Engineer: Which surface of the target, a CBS domain-containing protein from Chloroflexota, does this minibinder cover?

The target sequence is MIARDIMTRTVYTIRPEASAQEAARLLDQKRISGAPVVDGDGRLIGMVTEADIISKVNREGLRVADIMSHELIVVSEETPLEEIAALLSERKIKRVPVVENGRLVGIVSRADIVHAVAAGHLIVRSW

The starting binder is SEDFIKLTEEELKALIELAKQLGKIPNFKARIILTGKDAKRYENFKRQLKEAAKDEGVSDDQITYFAFLAANYMEGDRKEGIEKLKKLVKELQ

Structure prediction before any mutation:
Amino acid sequence: MIARDIMTRTVYTIRPEASAQEAARLLDQKRISGAPVVDGDGRLIGMVTEADIISKVNREGLRVADIMSHELIVVSEETPLEEIAALLSERKIKRVPVVENGRLVGIVSRADIVHAVAAGHLIVRSW
Amino acid sequence: SEDFIKLTEEELKALIELAKQLGKIPNFKARIILTGKDAKRYENFKRQLKEAAKDEGVSDDQITYFAFLAANYMEGDRKEGIEKLKKLVKELQ
């Protein structure tokens, strides 16, 4: 199984010129811990997370561009689930954007991986 | 399928200037881990930009991040991609 088989296609994104408050509202309303930052054509620019917003609380006039992360871990649609699970675990991140030719096409979260395990598509090695 | 693209001298000069404009962020950190078919394209762009930026006062983190943007924005029409990239850099400042 590959990222295309399990990824969430309805991705909530935000523009770099949006305010940090707009980003906080998006994450809160959608009950997600992070969102990709994209341009008008859907090209991935960065990621903004709850941690990024919290680190800048009590600062005025901040945009998403001012707080977003430039440390990106990105997978393709053809990336095997085992590799994605390893990335999420080893890098201690909750989700990875899925891109095709630089454009965002989906997200794979830890929840998506757990669902795949529960459905028997991914075998968890015991210890 | 055009994994190896040679950037022209004009393209490299424009991209390095844009990367310098992003360099004012204090303690800027960038790390790109790219898997699948786009990884070779990214590494090719990164290698060419890093070589051209030698002695230009551009950090490894600026090159790392900007190579990712450049590879993505120049995937199609490269001239149009550079123009969109100029607009993005202005917005990020």
């Amino acid at each position: 199984m590959i990222a295309r088989d399990i990824m969430t296609r309805t991705v909530y994104t935000i523009r770099p010129e949006a305010s940090a408050q707009e980003a906080a509202r998006l994450l809160d309303q959608k009950r997600i811990s992070g969102a990709p930052v994209v341009d008008g054509d859907g090209r991935l620019i960065g990621m903004v997370t709850e941690a990024d917003i919290i680190s800048k609380v009590n600062r005025e006039g901040l945009r998403v561009a001012d707080i977003m992360s430039h440390e990106l871990i990105v997978v393709s649609e053809e990336t095997p689930l085992e590799e994605i699970a390893a990335l999420l675990s080893e890098r201690k991140i909750k989700r990875v954007p899925v891109v095709e030719n630089g454009r965002l096409v989906g997200i794979v979260s830890r929840a998506d991986i757990v669902h795949a395990v529960a459905a028997g598509h991914l075998i968890v090695r015991s210890w | 399928s055009e994994d190896f693209i040679k950037l022209t001298e004009e393209e490299l000069k424009a991209l390095i200037e844009l990367a310098k404009q992003l360099g004012k962020i204090p303690n800027f950190k960038a790390r790109i881990i790219l898997t699948g078919k786009d990884a070779k394209r990214y590494e090719n762009f990164k290698r060419q930009l890093k070589e051209a930026a030698k002695d230009e006062g551009v950090s490894d983190d600026q090159i790392t991040y900007f190579a990712f943007l450049a590879a993505n924005y120049m995937e199609g029409d490269r001239k149009e991609g550079i123009e969109k990239l100029k607009k993005l850099v202005k917005e990020l400042q």

Analyst: It covers an exposed strand edge and the surrounding loops. The binder's strand pairs with the backbone of target L72 and V74, while its third and fourth helices lie over the region around target R43, L44 and I45. Every structure and effect here is a computed prediction, with no binding measurements behind it.

Engineer: With that as the template, take A30V/D38Q/F68L. Binder A30 grazes target H70 and E71, D38 skims V99 through G102, and F68 rests against L44, L72 and V74. Where does this design stand?

Analyst: Far behind the template in predicted binding. V30 still grazes H70, Q38 hydrogen-bonds to the target's V75 backbone, and L68 keeps only L72. Uncovering that hydrophobic patch is a plausible cause, but the mutations come together, so none can be singled out.

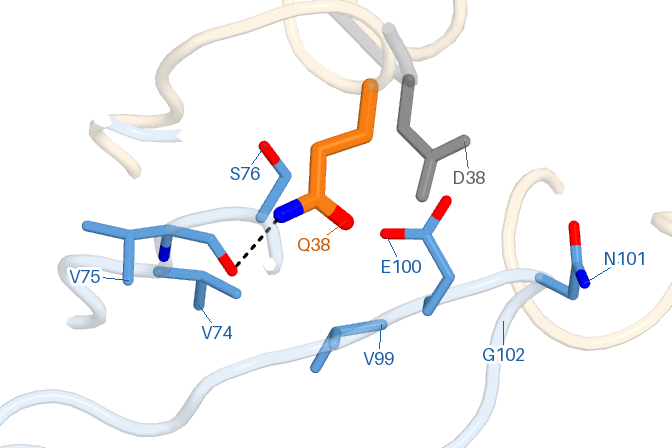
D38Q near target V75 and V99 through G102, with the old side chain gray, the new one orange and target residues blue. Only one of the repeated predictions is pictured each time, with dashes for its possible hydrogen bonds; only those that persist from model to model count as bonds in the text.

Engineer: Binder E91 sits near the like-charged target E17, and its backbone hydrogen-bonds to R63. Suppose E91K were present. Would binding be poorer?

Analyst: No, it is predicted to be about as good, so the template stays. K91 keeps the backbone bond and forms a salt bridge with E17, but approaches the target's positive R15. The electrostatic effects may cancel.

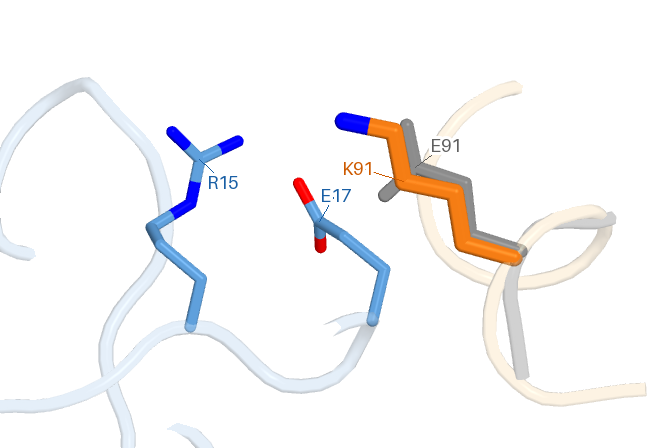
E91K beside target R15 and E17.

Engineer: Binder Y73 hydrogen-bonds to target D39 and leans on R43. If Y73D were the only difference, would binding remain the same?

Analyst: Yes, roughly, by prediction, and it is not kept. D73 forms a salt bridge with R43, and several other contacts shift. The ion pair probably makes up for what the tyrosine supplied.

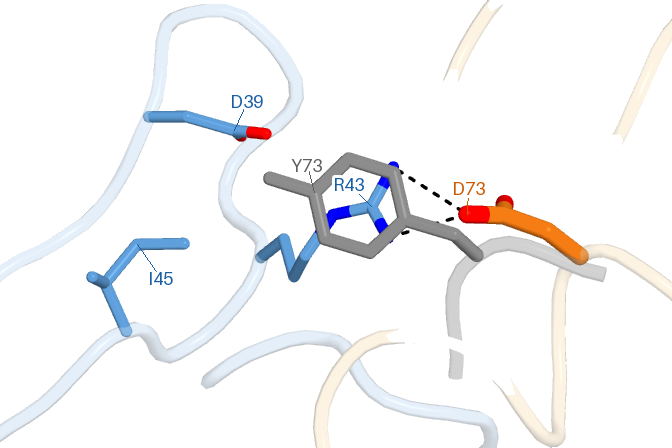
Y73D with target D39, R43 and I45.

Engineer: Binder Y65 lies against target H70 and hydrogen-bonds to the I45 backbone. What happens to binding with Y65F?

Analyst: It is expected to go down. F65 touches both residues but has no hydroxyl for the hydrogen bond. As this is a lone mutation, that bond looks like a real contributor, and tyrosine stays.

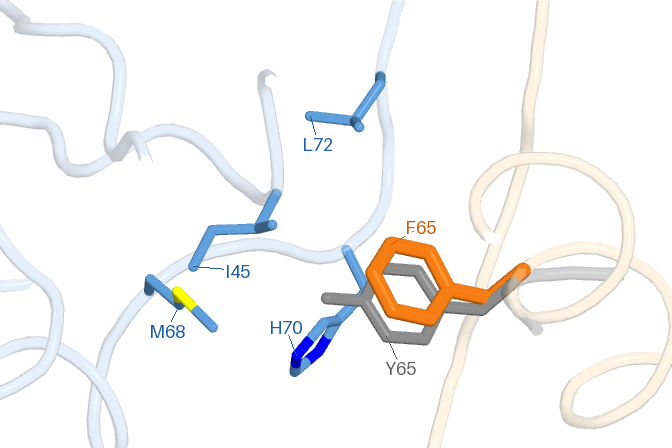
Y65F among target I45, M68, H70 and L72.

Engineer: Binder I33 pairs with the target's L72 and V74 backbone and contacts I73 and R91. Binder G36 brushes target S76, and L88 meets I45. Say what I33V/G36L/L88Y does to the interaction.

Analyst: It loosens the predicted interaction greatly. The binder can no longer be placed reliably, so there are no new contacts to interpret. Replacing a flexible loop glycine or crowding position 88 could be responsible, but that is conjecture.

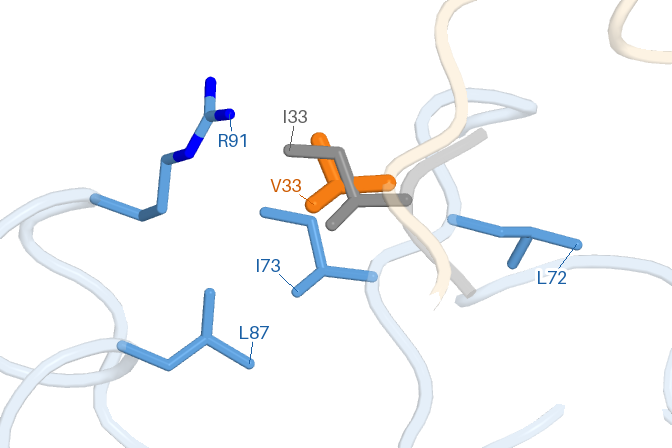
I33V with target L72, I73, L87 and R91.

Engineer: Binder L34, on the strand, sits against target V74. Where does L34V stand relative to the template?

Analyst: Ahead in predicted binding, and it becomes the template. V34 only grazes V74, and binder T35 loses its hydrogen bond to target T79, so the contacts don't explain the gain. Valine's beta-branched side chain favors strands, which may steady the pairing.

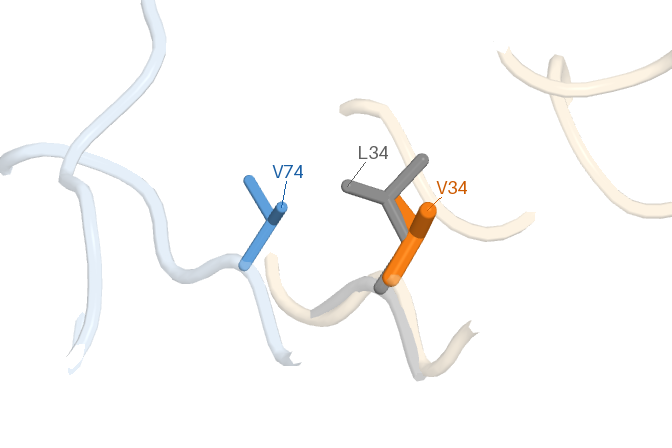
L34V next to target V74.

Engineer: Binder T35 now hydrogen-bonds to the target's V74 backbone through both its main chain and its side chain. Would T35F make a poorer binder?

Analyst: No, about as good in the prediction, and it is not adopted. F35 keeps the main-chain pairing and reaches target I73, V75 and L87. The added hydrophobic contact may just offset the lost hydroxyl bond.

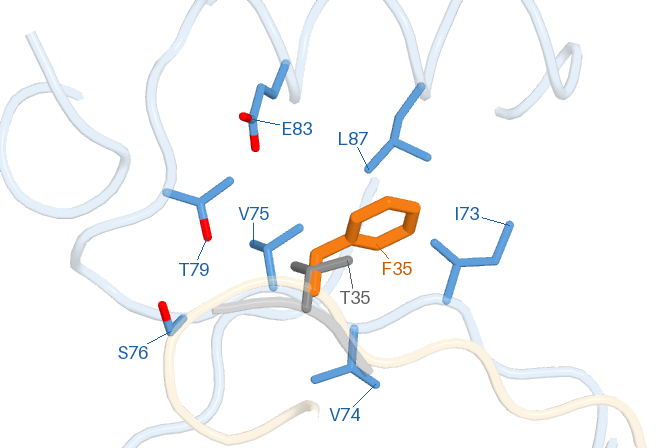
T35F near target I73, V74, V75 and L87.

Engineer: Binder L88 contacts target I45. With L88V alone, would binding remain the same?

Analyst: Yes, it is expected to, so leucine stays. V88 still reaches I45, and binder L92 now joins it there, perhaps compensating for the shorter side chain.

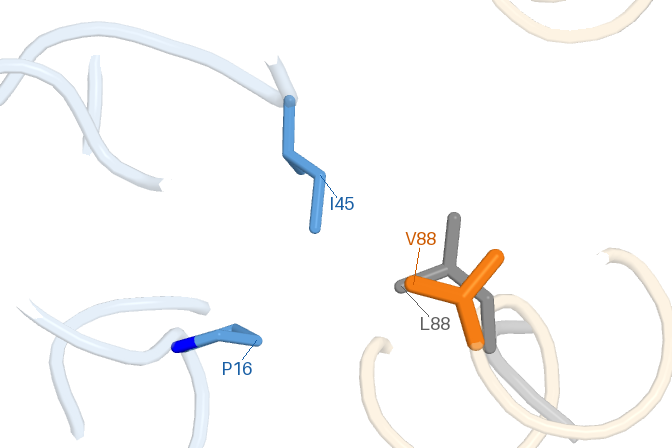
L88V with target P16 and I45.

Engineer: Binder K29 and A30 both lightly touch target H70, while E91 still faces E17 and bonds to R63 through its backbone. What happens with K29R/A30H/E91K?

Analyst: Predicted binding goes down. R29 skims H70 and E71, H30 finds no lasting contact, and K91 again pairs with E17 near R15. Binder R31 loses a backbone hydrogen bond that the template makes with target H70. E91K alone was neutral earlier, so I suspect the loop mutations disturb the start of the strand.

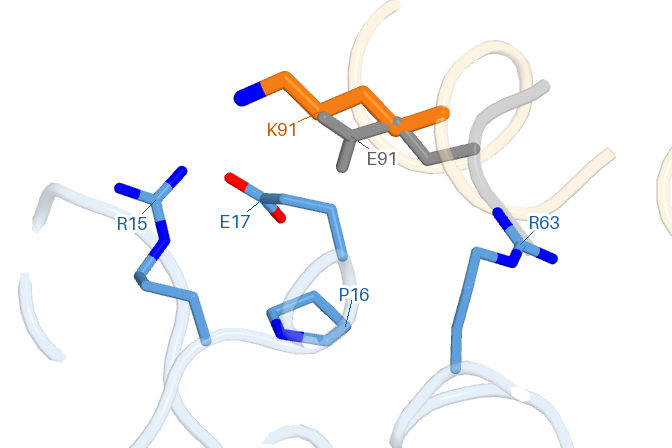
E91K with target R15, P16, E17 and R63.

Engineer: The binder's terminal Q93 makes only glancing contact with target R63. Say what Q93E does to the interaction.

Analyst: Nothing notable; the modelled interaction holds and the template is unchanged. E93 stays just as peripheral and forms no salt bridge with R63, perhaps because a chain end is too mobile.

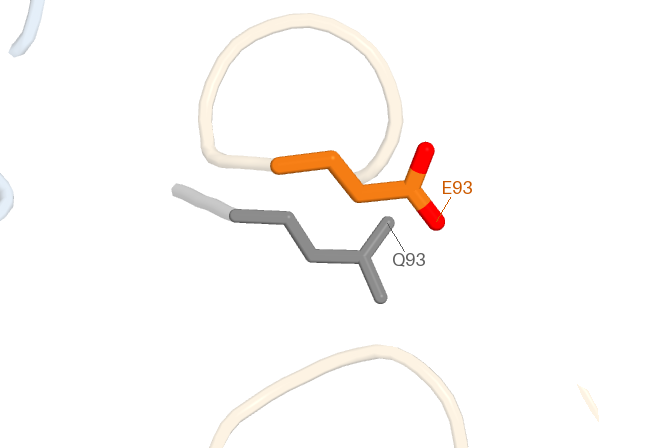
Q93E, with no target residue close enough to be drawn.

Engineer: Consider T35V/E75I/E91I. Binder T35 bonds to the target's V74 backbone, E75 lies against N101, and E91 is near E17 and R63. Where does this design stand?

Analyst: Ahead in predicted binding, and these mutations all enter the template. V35 keeps the strand pairing and contacts target V75, E83 and L87. I75 stays against N101, and I91 covers P16 and E17 while keeping the R63 bond. Binder K37 also gains a salt bridge with target E78, and the Q93 backbone bonds to R63. More nonpolar contact and less charge repulsion may both help, though no single mutation can be credited.

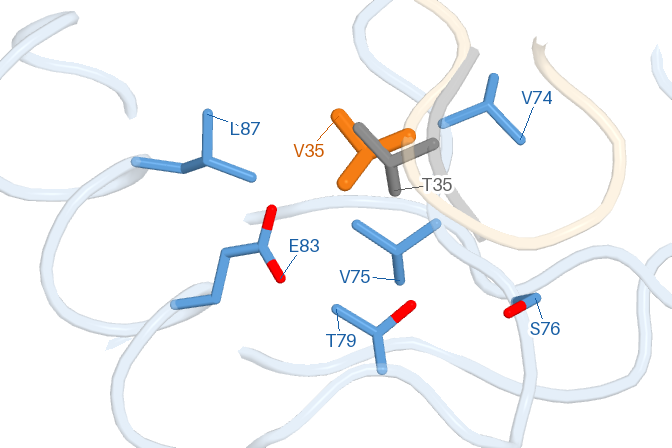
T35V with target V74, V75, E83 and L87.

Engineer: Binder I91 now covers target P16 and E17. Suppose I91K were present. Would binding be poorer?

Analyst: No, it is predicted to be comparable, and isoleucine stays. K91 gives up P16 but lies along E17 and forms a salt bridge with it, again near R15. This suggests the previous gain does not depend on isoleucine here.

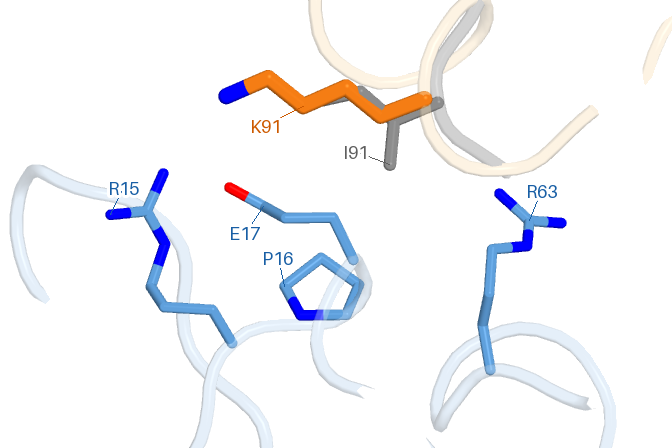
I91K beside target R15, P16, E17 and R63.

Engineer: Binder K29 just brushes target H70. If K29Y were the only difference, would binding remain the same?

Analyst: Yes, as modelled, and it is not kept. Y29 settles against target E71 while binder R31 loses its contact there, so one side chain seems merely to replace another.

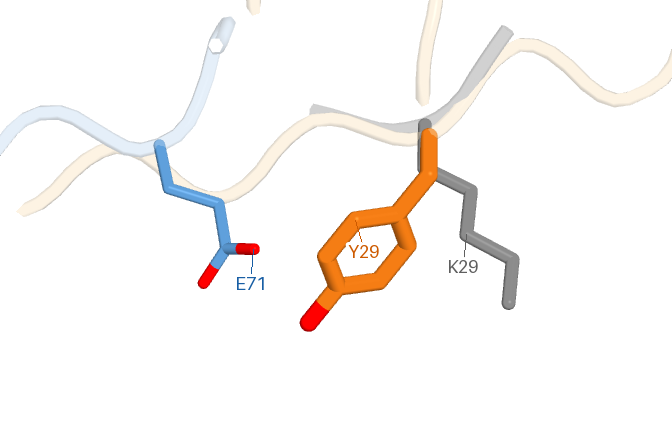
K29Y next to target E71.

Engineer: Binder D38 has only a faint contact with target V99. What happens to binding with D38Y?

Analyst: It likely stays put in the prediction, as does the template. Y38 contacts target S76 and E100 and hydrogen-bonds to E100 and N101. Binder K37 gains a backbone bond to S76 but loses its salt bridge with E78, which may cancel the benefit.

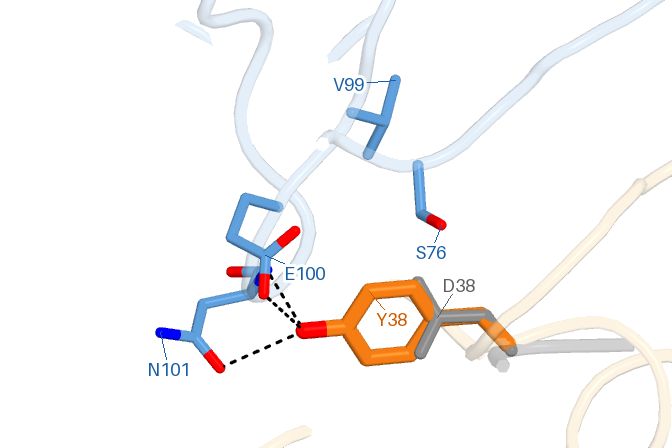
D38Y with target S76, V99, E100 and N101.

Engineer: Binder I75, in a loop, rests against target N101. Say what I75P does to the interaction.

Analyst: It loosens the predicted interaction, so isoleucine remains. P75 hardly reaches N101, and binder N72 picks up hydrogen bonds to target R43 and L44 without rescuing it. Proline's constrained backbone may reshape the loop, and its short ring offers less reach.

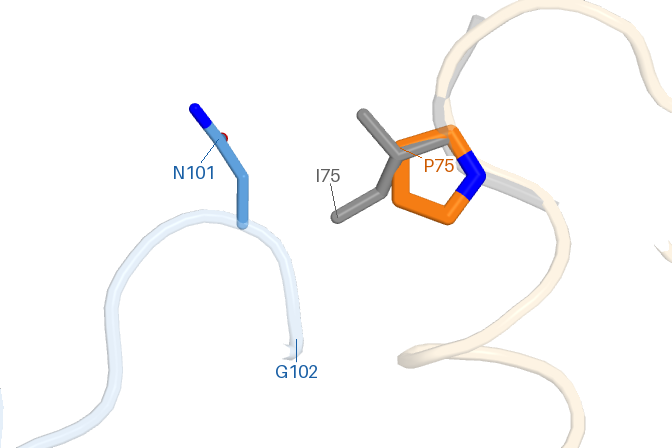
I75P near target N101 and G102.

Engineer: Binder I91 touches target P16 and E17, with its backbone bonded to R63. Where does I91L stand?

Analyst: Level with the template in predicted binding, and it is not adopted. L91 makes the same contacts, as suits a similar hydrophobic side chain. The binder's K37 salt bridge and Q93 backbone bond both disappear, suggesting neither is essential.

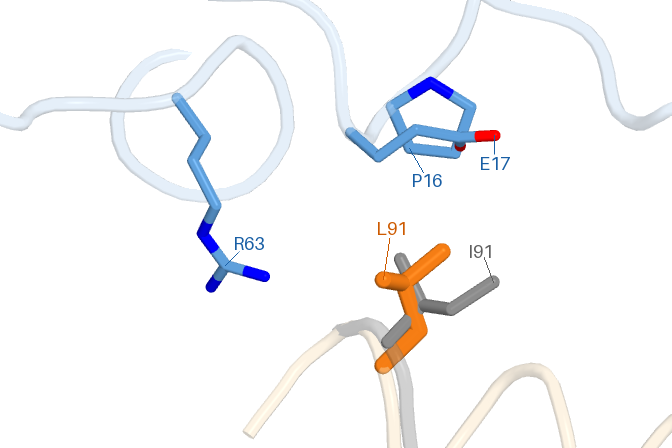
I91L with target P16, E17 and R63.

Engineer: Binder I33 pairs with the target strand and touches I73, N72 meets G102, and L88 meets I45. Would I33F/N72L/L88F make a poorer binder?

Analyst: Yes, a poorer one by prediction. F33 extends to target L87 and R91, L72 stays against G102, and F88 adds P16. The K37 and Q93 bonds vanish, but they also did with the neutral I91L. The larger rings may strain the fit, though the contacts don't establish a cause.

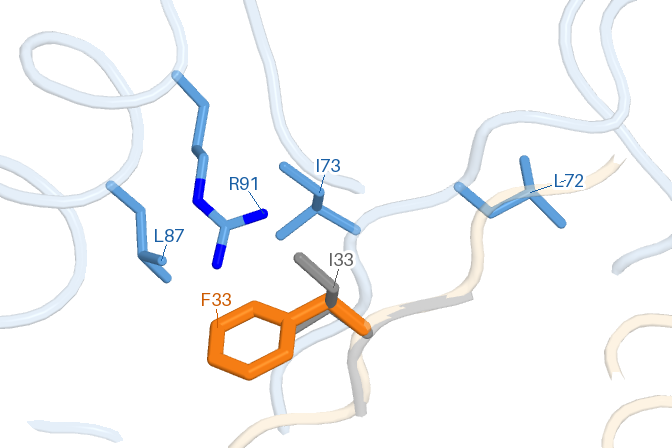
I33F among target L72, I73, L87 and R91.

Engineer: Which design is best overall?

Analyst: The one carrying L34V/T35V/E75I/E91I, whose predicted binding is far better than the start's, with a confidently modelled interface.

Its sequence is SEDFIKLTEEELKALIELAKQLGKIPNFKARIIVVGKDAKRYENFKRQLKEAAKDEGVSDDQITYFAFLAANYMIGDRKEGIEKLKKLVKILQ

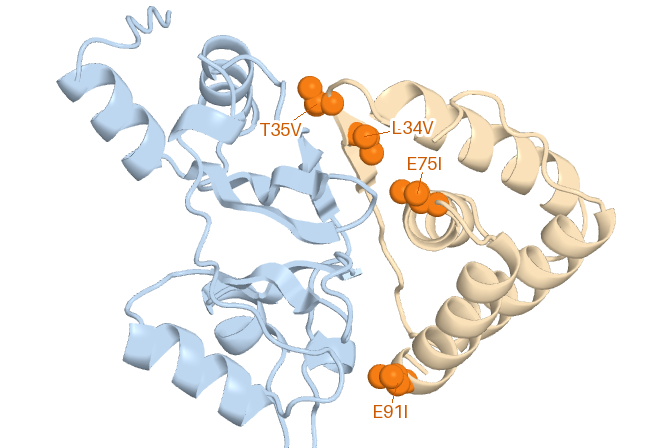
The final complex, with the target pale blue, the binder pale orange and the side chains that differ from the start as orange spheres.

Engineer: What does this target want from a binder?

Analyst: The predictions favor a strand whose backbone, at binder positions 31, 33 and 35, pairs with target H70, L72 and V74. Valine is favored over leucine at 34, and a nonpolar residue at 35 can reach target V75 and L87. Beside the strand, they favor tyrosine at binder 65, whose hydroxyl bonds to the target's I45 backbone. The best design also has F68 over target L44, L72 and V74, a modest aliphatic side chain at 88 against I45, and isoleucine at 75 against N101.

The rim appears more tolerant. Binder 91 accepts isoleucine, leucine or lysine, and the extra contacts from tyrosine at 29 or 38 bring no predicted gain.

The predictions argue against removing the hydroxyl at 65 or placing proline at 75. Shrinking F68, enlarging A30 and putting an aromatic ring at 88 also merit caution, although each appears only alongside other mutations in designs predicted to bind worse.